Engineer: The target is an excisionase family DNA-binding protein from Coriobacteriales: MTYQEEIRKEVVHMVPDELNSRALAFAVAAGLPPQMAYTVSQTAKYTGLNKQTLYREHDAGRLAFVMPNGNTKGYRIKVDEVDRWMKEN

The starting design is an 89-residue minibinder: SKENEKDLKEALKEFKKILKKSKGSMDALFDIAKKLLKKAAKKMVGRLEKKAKYMSKKEAKKELKKIRKQANELAKELLQAMHEYKESQ

Backbone model:
Amino acid sequence: MTYQEEIRKEVVHMVPDELNSRALAFAVAAGLPPQMAYTVSQTAKYTGLNKQTLYREHDAGRLAFVMPNGNTKGYRIKVDEVDRWMKEN
Amino acid sequence: SKENEKDLKEALKEFKKILKKSKGSMDALFDIAKKLLKKAAKKMVGRLEKKAKYMSKKEAKKELKKIRKQANELAKELLQAMHEYKESQ
């Protein structure tokens, strides 16, 4: 593959994951501003799941949370993690 | 480049026109945003492809990285436009 062909093929990769995320689409449809991660409460809203389900999946190690700035009240779930979780479950 | 900036501005302007006229679902609007971003990226990468014969590999990679950053920024702007549209409904 020539280097010019490699450049031409990069167009496929120019669509960021944000526009390919089903979870982000649901979040925006639910009226949330576009973000890379949402609180557990916001995630429950856009997925239609109970918060208890999200915490249970986290405790089981099946759904990763992130904690910005080390604040436990600030638990967030990345949209790509929700996408992964939805595909596997 | 000035041509890249023009492509990005045109994509966002066209998307905002579609939002004003649209009765479409959020899924349809995401698909349109992806198509407009891909169209702009194709133009920007296409110009780089033509110039790549006269550039070092390192210089071409640097320009690809710039284009990728520009595409990411356009994606954020398209998502913000969709959010503002949803809030107005």

How does it sit?

Analyst: Its second and third helices lie along the target's N-terminal region. Binder A41, V45, L64, I67 and A71 cover the stretch from target I7 to M14, while binder F30, L37, A75 and L79 gather around target L19. Binder D27, E49 and R68 form salt bridges with target R22, R8 and E10, respectively. All structures and outcomes here are computed predictions, not assay measurements.

Engineer: Is D27G/K42W/E49N/N72I an upgrade?

Analyst: No, it is a predicted downgrade from the start. The mutant has no reliable pose, so its contacts are unknown. It removes the acidic side chains that pair with target R22 and R8, a plausible cost, but no single substitution can be blamed.

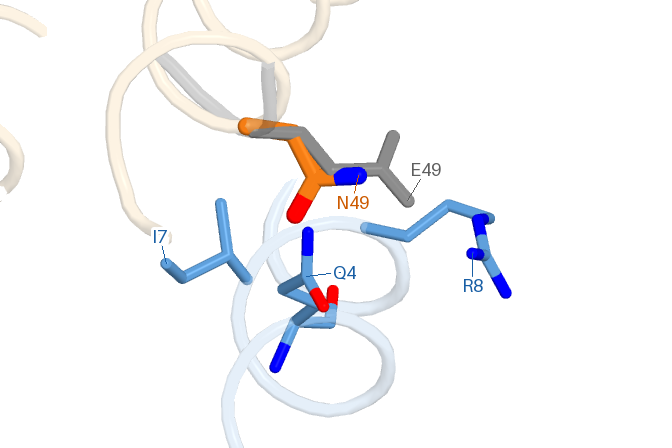
E49N is overlaid on the earlier pose, with the old side chain gray, the new one orange and target Q4, I7 and R8 blue. Each close-up shows one of several predicted models, with close polar atoms joined by dashes; only those that persist from model to model count as bonds in the text.

Engineer: How would F30Q/K34L/N72Q change the interaction?

Analyst: It would be expected to weaken it, so the starting design stays. Originally, binder F30 rests against target L19, L24 and A25, binder K34 meets target V15, and binder N72 grazes target P16. The mutant cannot be placed with confidence, leaving the cause unresolved.

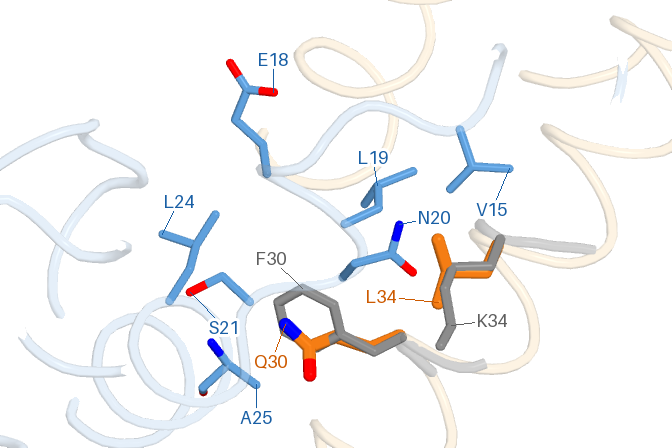
F30Q and K34L are overlaid on the earlier pose near target V15, L19, L24 and A25.

Engineer: Judge K86R: does binding drop?

Analyst: No, predicted binding holds about steady. Arginine keeps the lysine's contact with target A29 and adds a hydrogen bond to its backbone. Elsewhere, binder R68 gains a bond to the backbone of target H13, while binder H83 loses one to target L32. These changes may offset each other, and the starting design is retained.

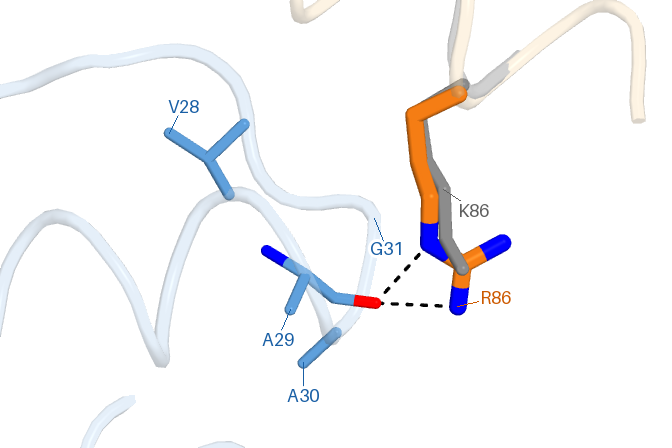
K86R is shown beside target V28, A29, A30 and G31.

Engineer: For D27N/L37H/E73K/K86R, which way does binding move?

Analyst: Upward: predicted binding improves, making this the best design so far. Binder N27 replaces the salt bridge to target R22 with hydrogen bonds and touches target F26. Binder H37 keeps the leucine's contacts with target V15 and L19 but not P16. Binder R86 reaches target A30 and the backbone of K45, while binder K73 has no lasting contact. Since K86R alone changes little, the gain probably needs at least one of its companions.

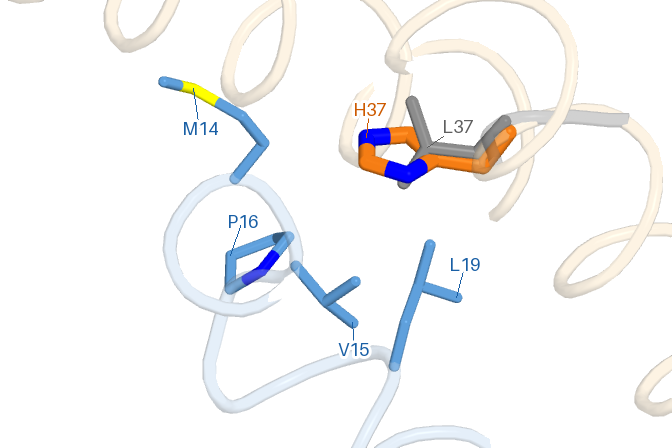
L37H is shown near target M14, V15, P16 and L19, with the old binder overlaid on the new pose.

Engineer: On that background, is F30Q a gain-of-affinity substitution?

Analyst: Yes, modelled affinity improves, and it is carried forward. The phenylalanine lies against target L19, R22, A25 and F26. Glutamine still touches R22 and A25, but also hydrogen-bonds to R22 and the backbone of target L19 and N20. Its amide can both donate and accept, which seems to suit these polar groups. The earlier mutant containing F30Q has different companions and a different background, so it is a poor guide to this substitution alone.

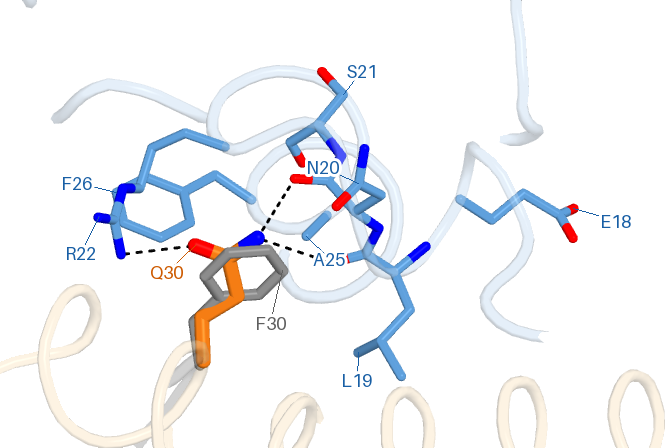
F30Q is shown among target L19, N20, R22, A25 and F26.

Engineer: Is L64H better, worse or the same as the best design so far?

Analyst: Worse, by prediction, so leucine stays. Histidine keeps the contact with target E10 and adds M14, while target Y3 loses its hydrogen bond and packing with binder K57 and meets binder K61 instead. A polar ring may fit less well than leucine, though the contacts do not settle why.

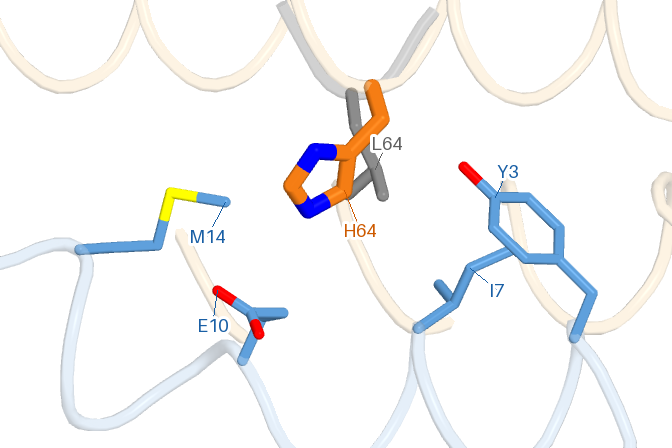
L64H is shown with target Y3, I7, E10 and M14.

Engineer: Is H37F an upgrade?

Analyst: No, it is a computed downgrade and is set aside. Phenylalanine adds target P16 to the histidine's contacts with M14, V15 and L19. However, binder K34 loses target L19, binder A41 loses target M14, and binder E49 loses its backbone hydrogen bond to target Q4. The larger ring may gain local contact at its neighbours' expense.

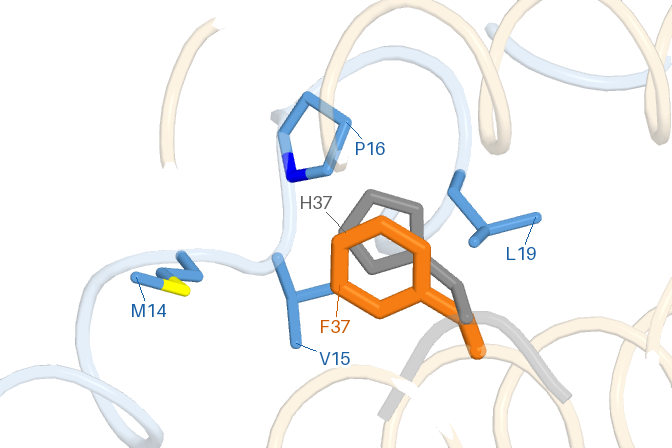
H37F is shown against target M14, V15, P16 and L19.

Engineer: What would Q30D do to the interaction?

Analyst: It is predicted to weaken it greatly, and no dependable pose emerges. Aspartate is shorter than glutamine, and its charged side chain cannot donate hydrogen bonds. It probably cannot reproduce the bonds to the backbone of target L19 and N20, however attractive nearby target R22 looks for an acid. Glutamine stays.

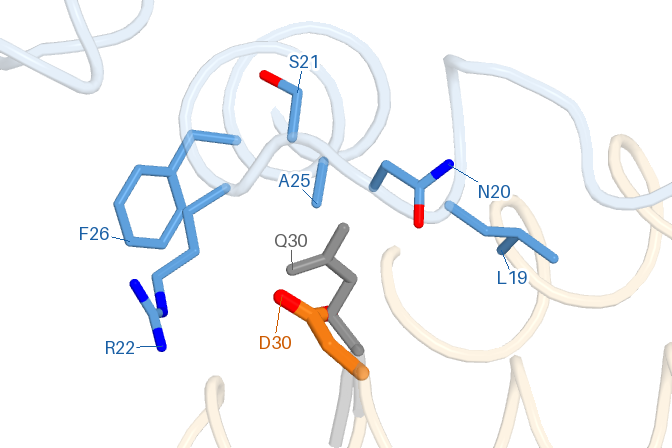
Q30D is shown near target L19, N20, S21 and R22.

Engineer: Judge N27W/V45Y/R86Y: does binding drop?

Analyst: Yes, predicted binding drops steeply, and the mutant is discarded. Binder W27 touches target R22 and F26 but lacks the earlier backbone hydrogen bond to R22. Binder Y45 trades target I7 for E10, and binder Y86 gives up the bond to target K45. Binder Q30 also loses its bond to target N20. Together, the aromatics appear to disrupt more than their packing repays.

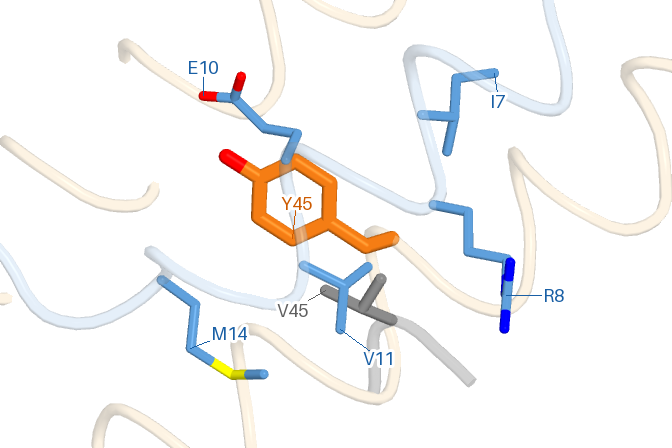
V45Y is shown with target I7, R8, E10, V11 and M14.

Engineer: For K38E/K53P/I67R/R68M, what is the direction of any change?

Analyst: Downward: computed binding deteriorates sharply, so none is kept. Binder E38 and P53 pick up target V15 and Q4, respectively. But binder M68 loses the arginine's salt bridge to target E10 and its bond to the H13 backbone, and binder R67 only brushes target M14, where isoleucine sits snugly. Both losses could matter, but neither is isolated.

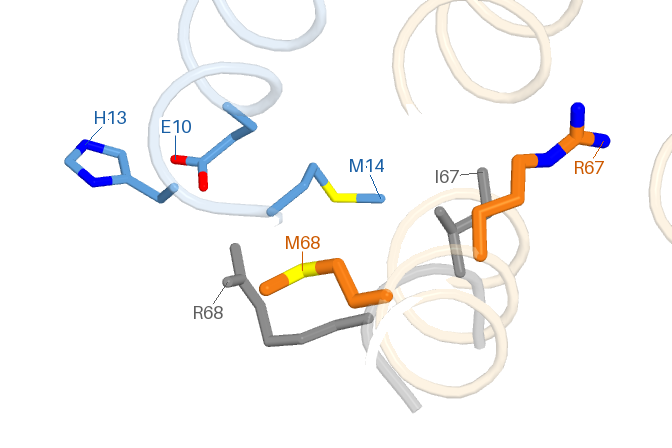
R68M and I67R are shown beside target E10, H13 and M14.

Engineer: Is Q30D/A33M/K34F a gain-of-affinity mutant?

Analyst: No, expected affinity is much reduced, and the mutant is dropped. Its pose is uncertain. It replaces binder Q30 and K34, both hydrogen-bonded to target N20, and enlarges binder A33 at the edge of target L19. Q30D alone is very damaging and may suffice to explain this; the other substitutions do not rescue it.

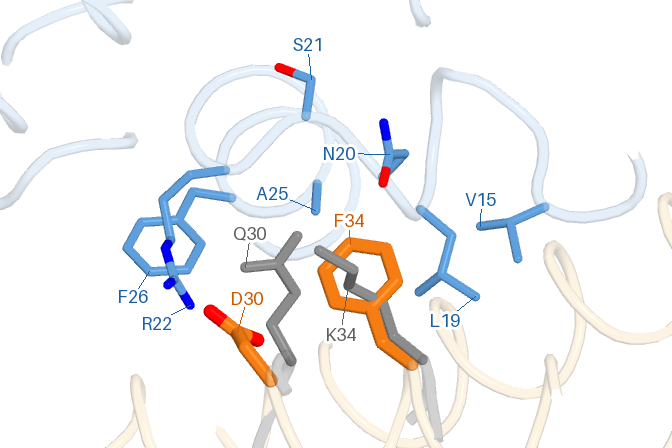
Q30D and K34F are overlaid on the earlier pose near target V15, L19, N20 and R22.

Engineer: Is R86F better, worse or the same?

Analyst: Worse in the prediction, so arginine remains. Phenylalanine rests on target A29 instead of A30 and cannot make the arginine's hydrogen bond to the backbone of target K45. Binder N27 and Q30 also lose bonds to target R22 and N20, respectively, suggesting that the substitution shifts how this whole end sits.

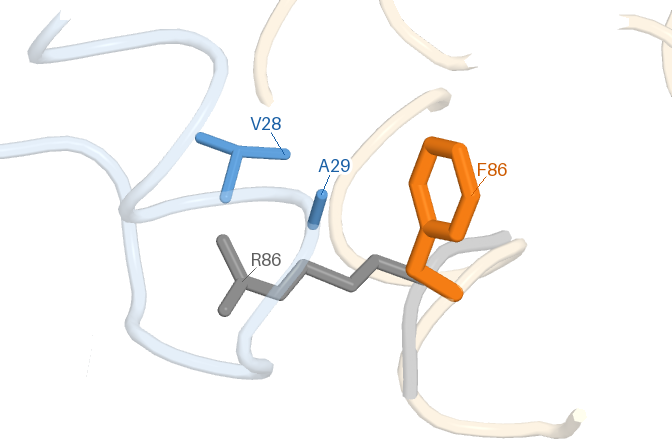
R86F is shown by target V28 and A29, with the old binder overlaid on the new pose.

Engineer: Is H83R an upgrade?

Analyst: Yes, a predicted upgrade, and it joins the best design so far. Histidine touches target A29 and hydrogen-bonds to its backbone. Arginine gives up that bond but contacts both A29 and target G31. Its longer, flexible chain may fit the end of the target helix better, although this small change in contacts only partly explains the gain.

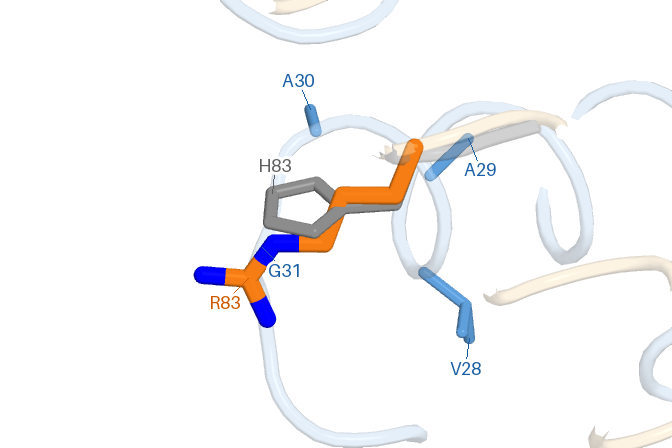
H83R is shown beside target V28, A29, A30 and G31.

Engineer: How would N27Y/A41V/A60I/L64G change the interaction?

Analyst: It would weaken it considerably, according to the prediction, so nothing carries over. Binder Y27 adds target F26 and M86, binder I60 adds target E6 and I7, and binder V41 stays on target M14. Binder G64, however, hardly reaches target E10. Glycine removes the leucine's bulk and tends to destabilize helices, making it a suspect, though an unproven one.

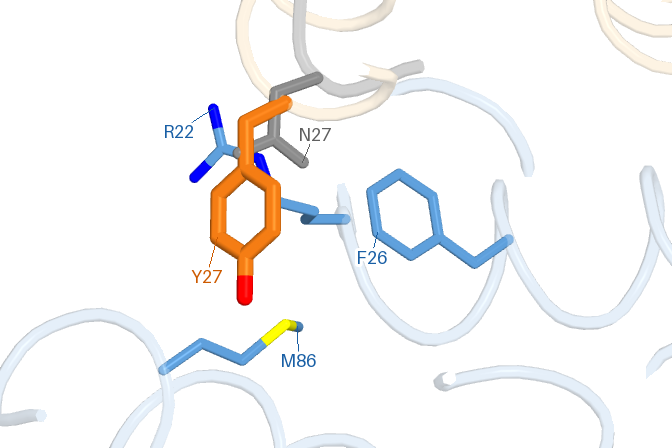
N27Y is shown with target R22, F26 and M86.

Engineer: Judge Q30T/R68L/A71V: does binding drop?

Analyst: Yes, modelled binding falls a long way, and the mutant is not retained. It has no trustworthy pose. Threonine is probably too short for the glutamine's bonds around target N20, and leucine cannot replace the salt bridge to target E10. The effect of A71V, facing target M14, cannot be separated from these.

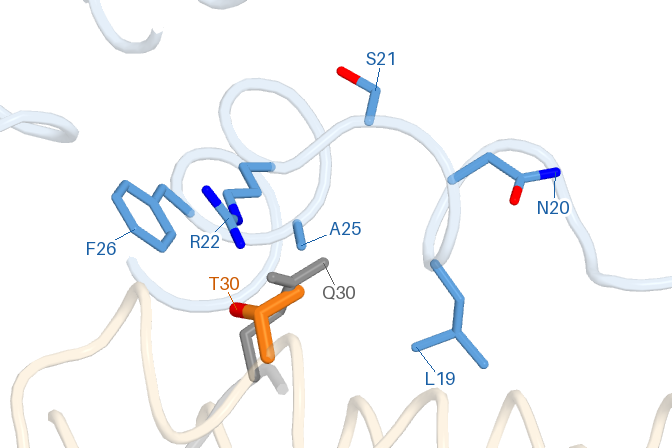
Q30T is shown near target L19, N20, R22 and A25.

Engineer: For K53F/A60V/A71L, which way does binding go?

Analyst: Upward: predicted binding improves, and all three are kept. Binder V60 retains target Y3 and adds I7, while binder L71 puts a larger hydrophobic side chain against target M14. Binder F53, in a loop, only skims target Q4, as the lysine does. Fuller packing at the former alanines is a reasonable inference, although binder H37 and L48 lose target M14 and I7, respectively, and no substitution is isolated.

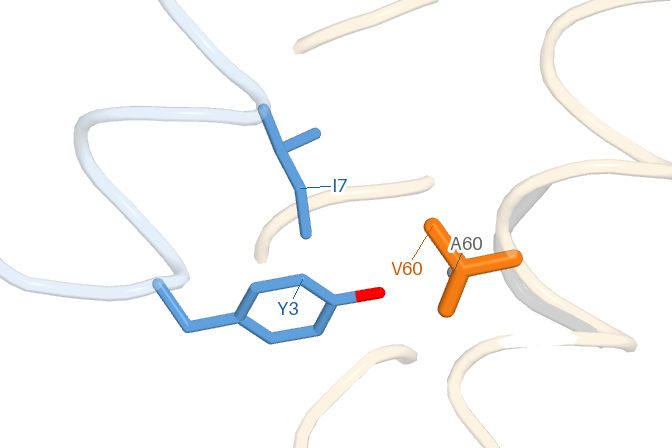
A60V is shown against target Y3 and I7.

Engineer: Which design is best overall?

Analyst: That one, with far better predicted binding than the start. It carries D27N/F30Q/L37H/K53F/A60V/A71L/E73K/H83R/K86R, and its sequence is: SKENEKDLKEALKEFKKILKKSKGSMNALQDIAKKLHKKAAKKMVGRLEKKAFYMSKKEVKKELKKIRKQLNKLAKELLQAMREYRESQ

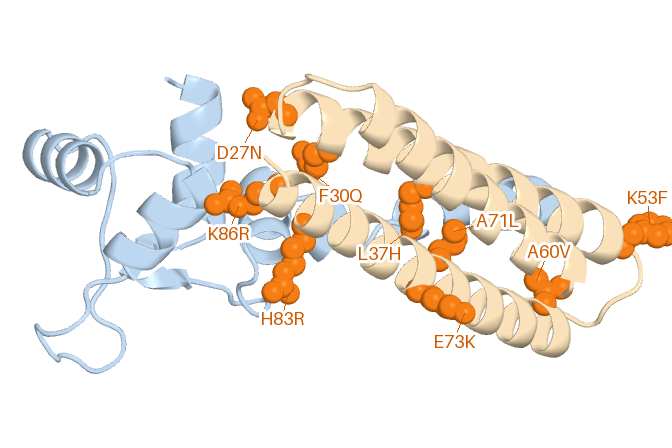
The final complex is shown with the target pale blue, the binder pale orange and side chains that differ from the start as orange spheres.

Engineer: What does this target want from a binder?

Analyst: The predictions favor aliphatic packing along the target's first helix and just beyond: binder V45 and V60 around target Y3, I7 and V11; binder A41, I67 and L71 on target M14; and binder A75 and L79 on target L19. At binder position 64, leucine is preferred to histidine.

Around target N20 and R22, they favor hydrogen bonding. Binder Q30 has the clearest support, flanked by binder N27 and K34, and nearby binder position 37 does better with histidine than phenylalanine. Binder E49 and R68 keep their salt bridges to target R8 and E10, though neither is varied alone. Arginines at binder positions 83 and 86 suit the region around target A29 to G31.

The predictions argue against aspartate at binder position 30 and phenylalanine at 86. Less directly, from combined substitutions, they discourage glycine in the interface helices, bulky aromatics at binder positions 27 and 45, and removal of binder R68. Added bulk looks most favorable where it extends hydrophobic packing and leaves the polar contacts intact.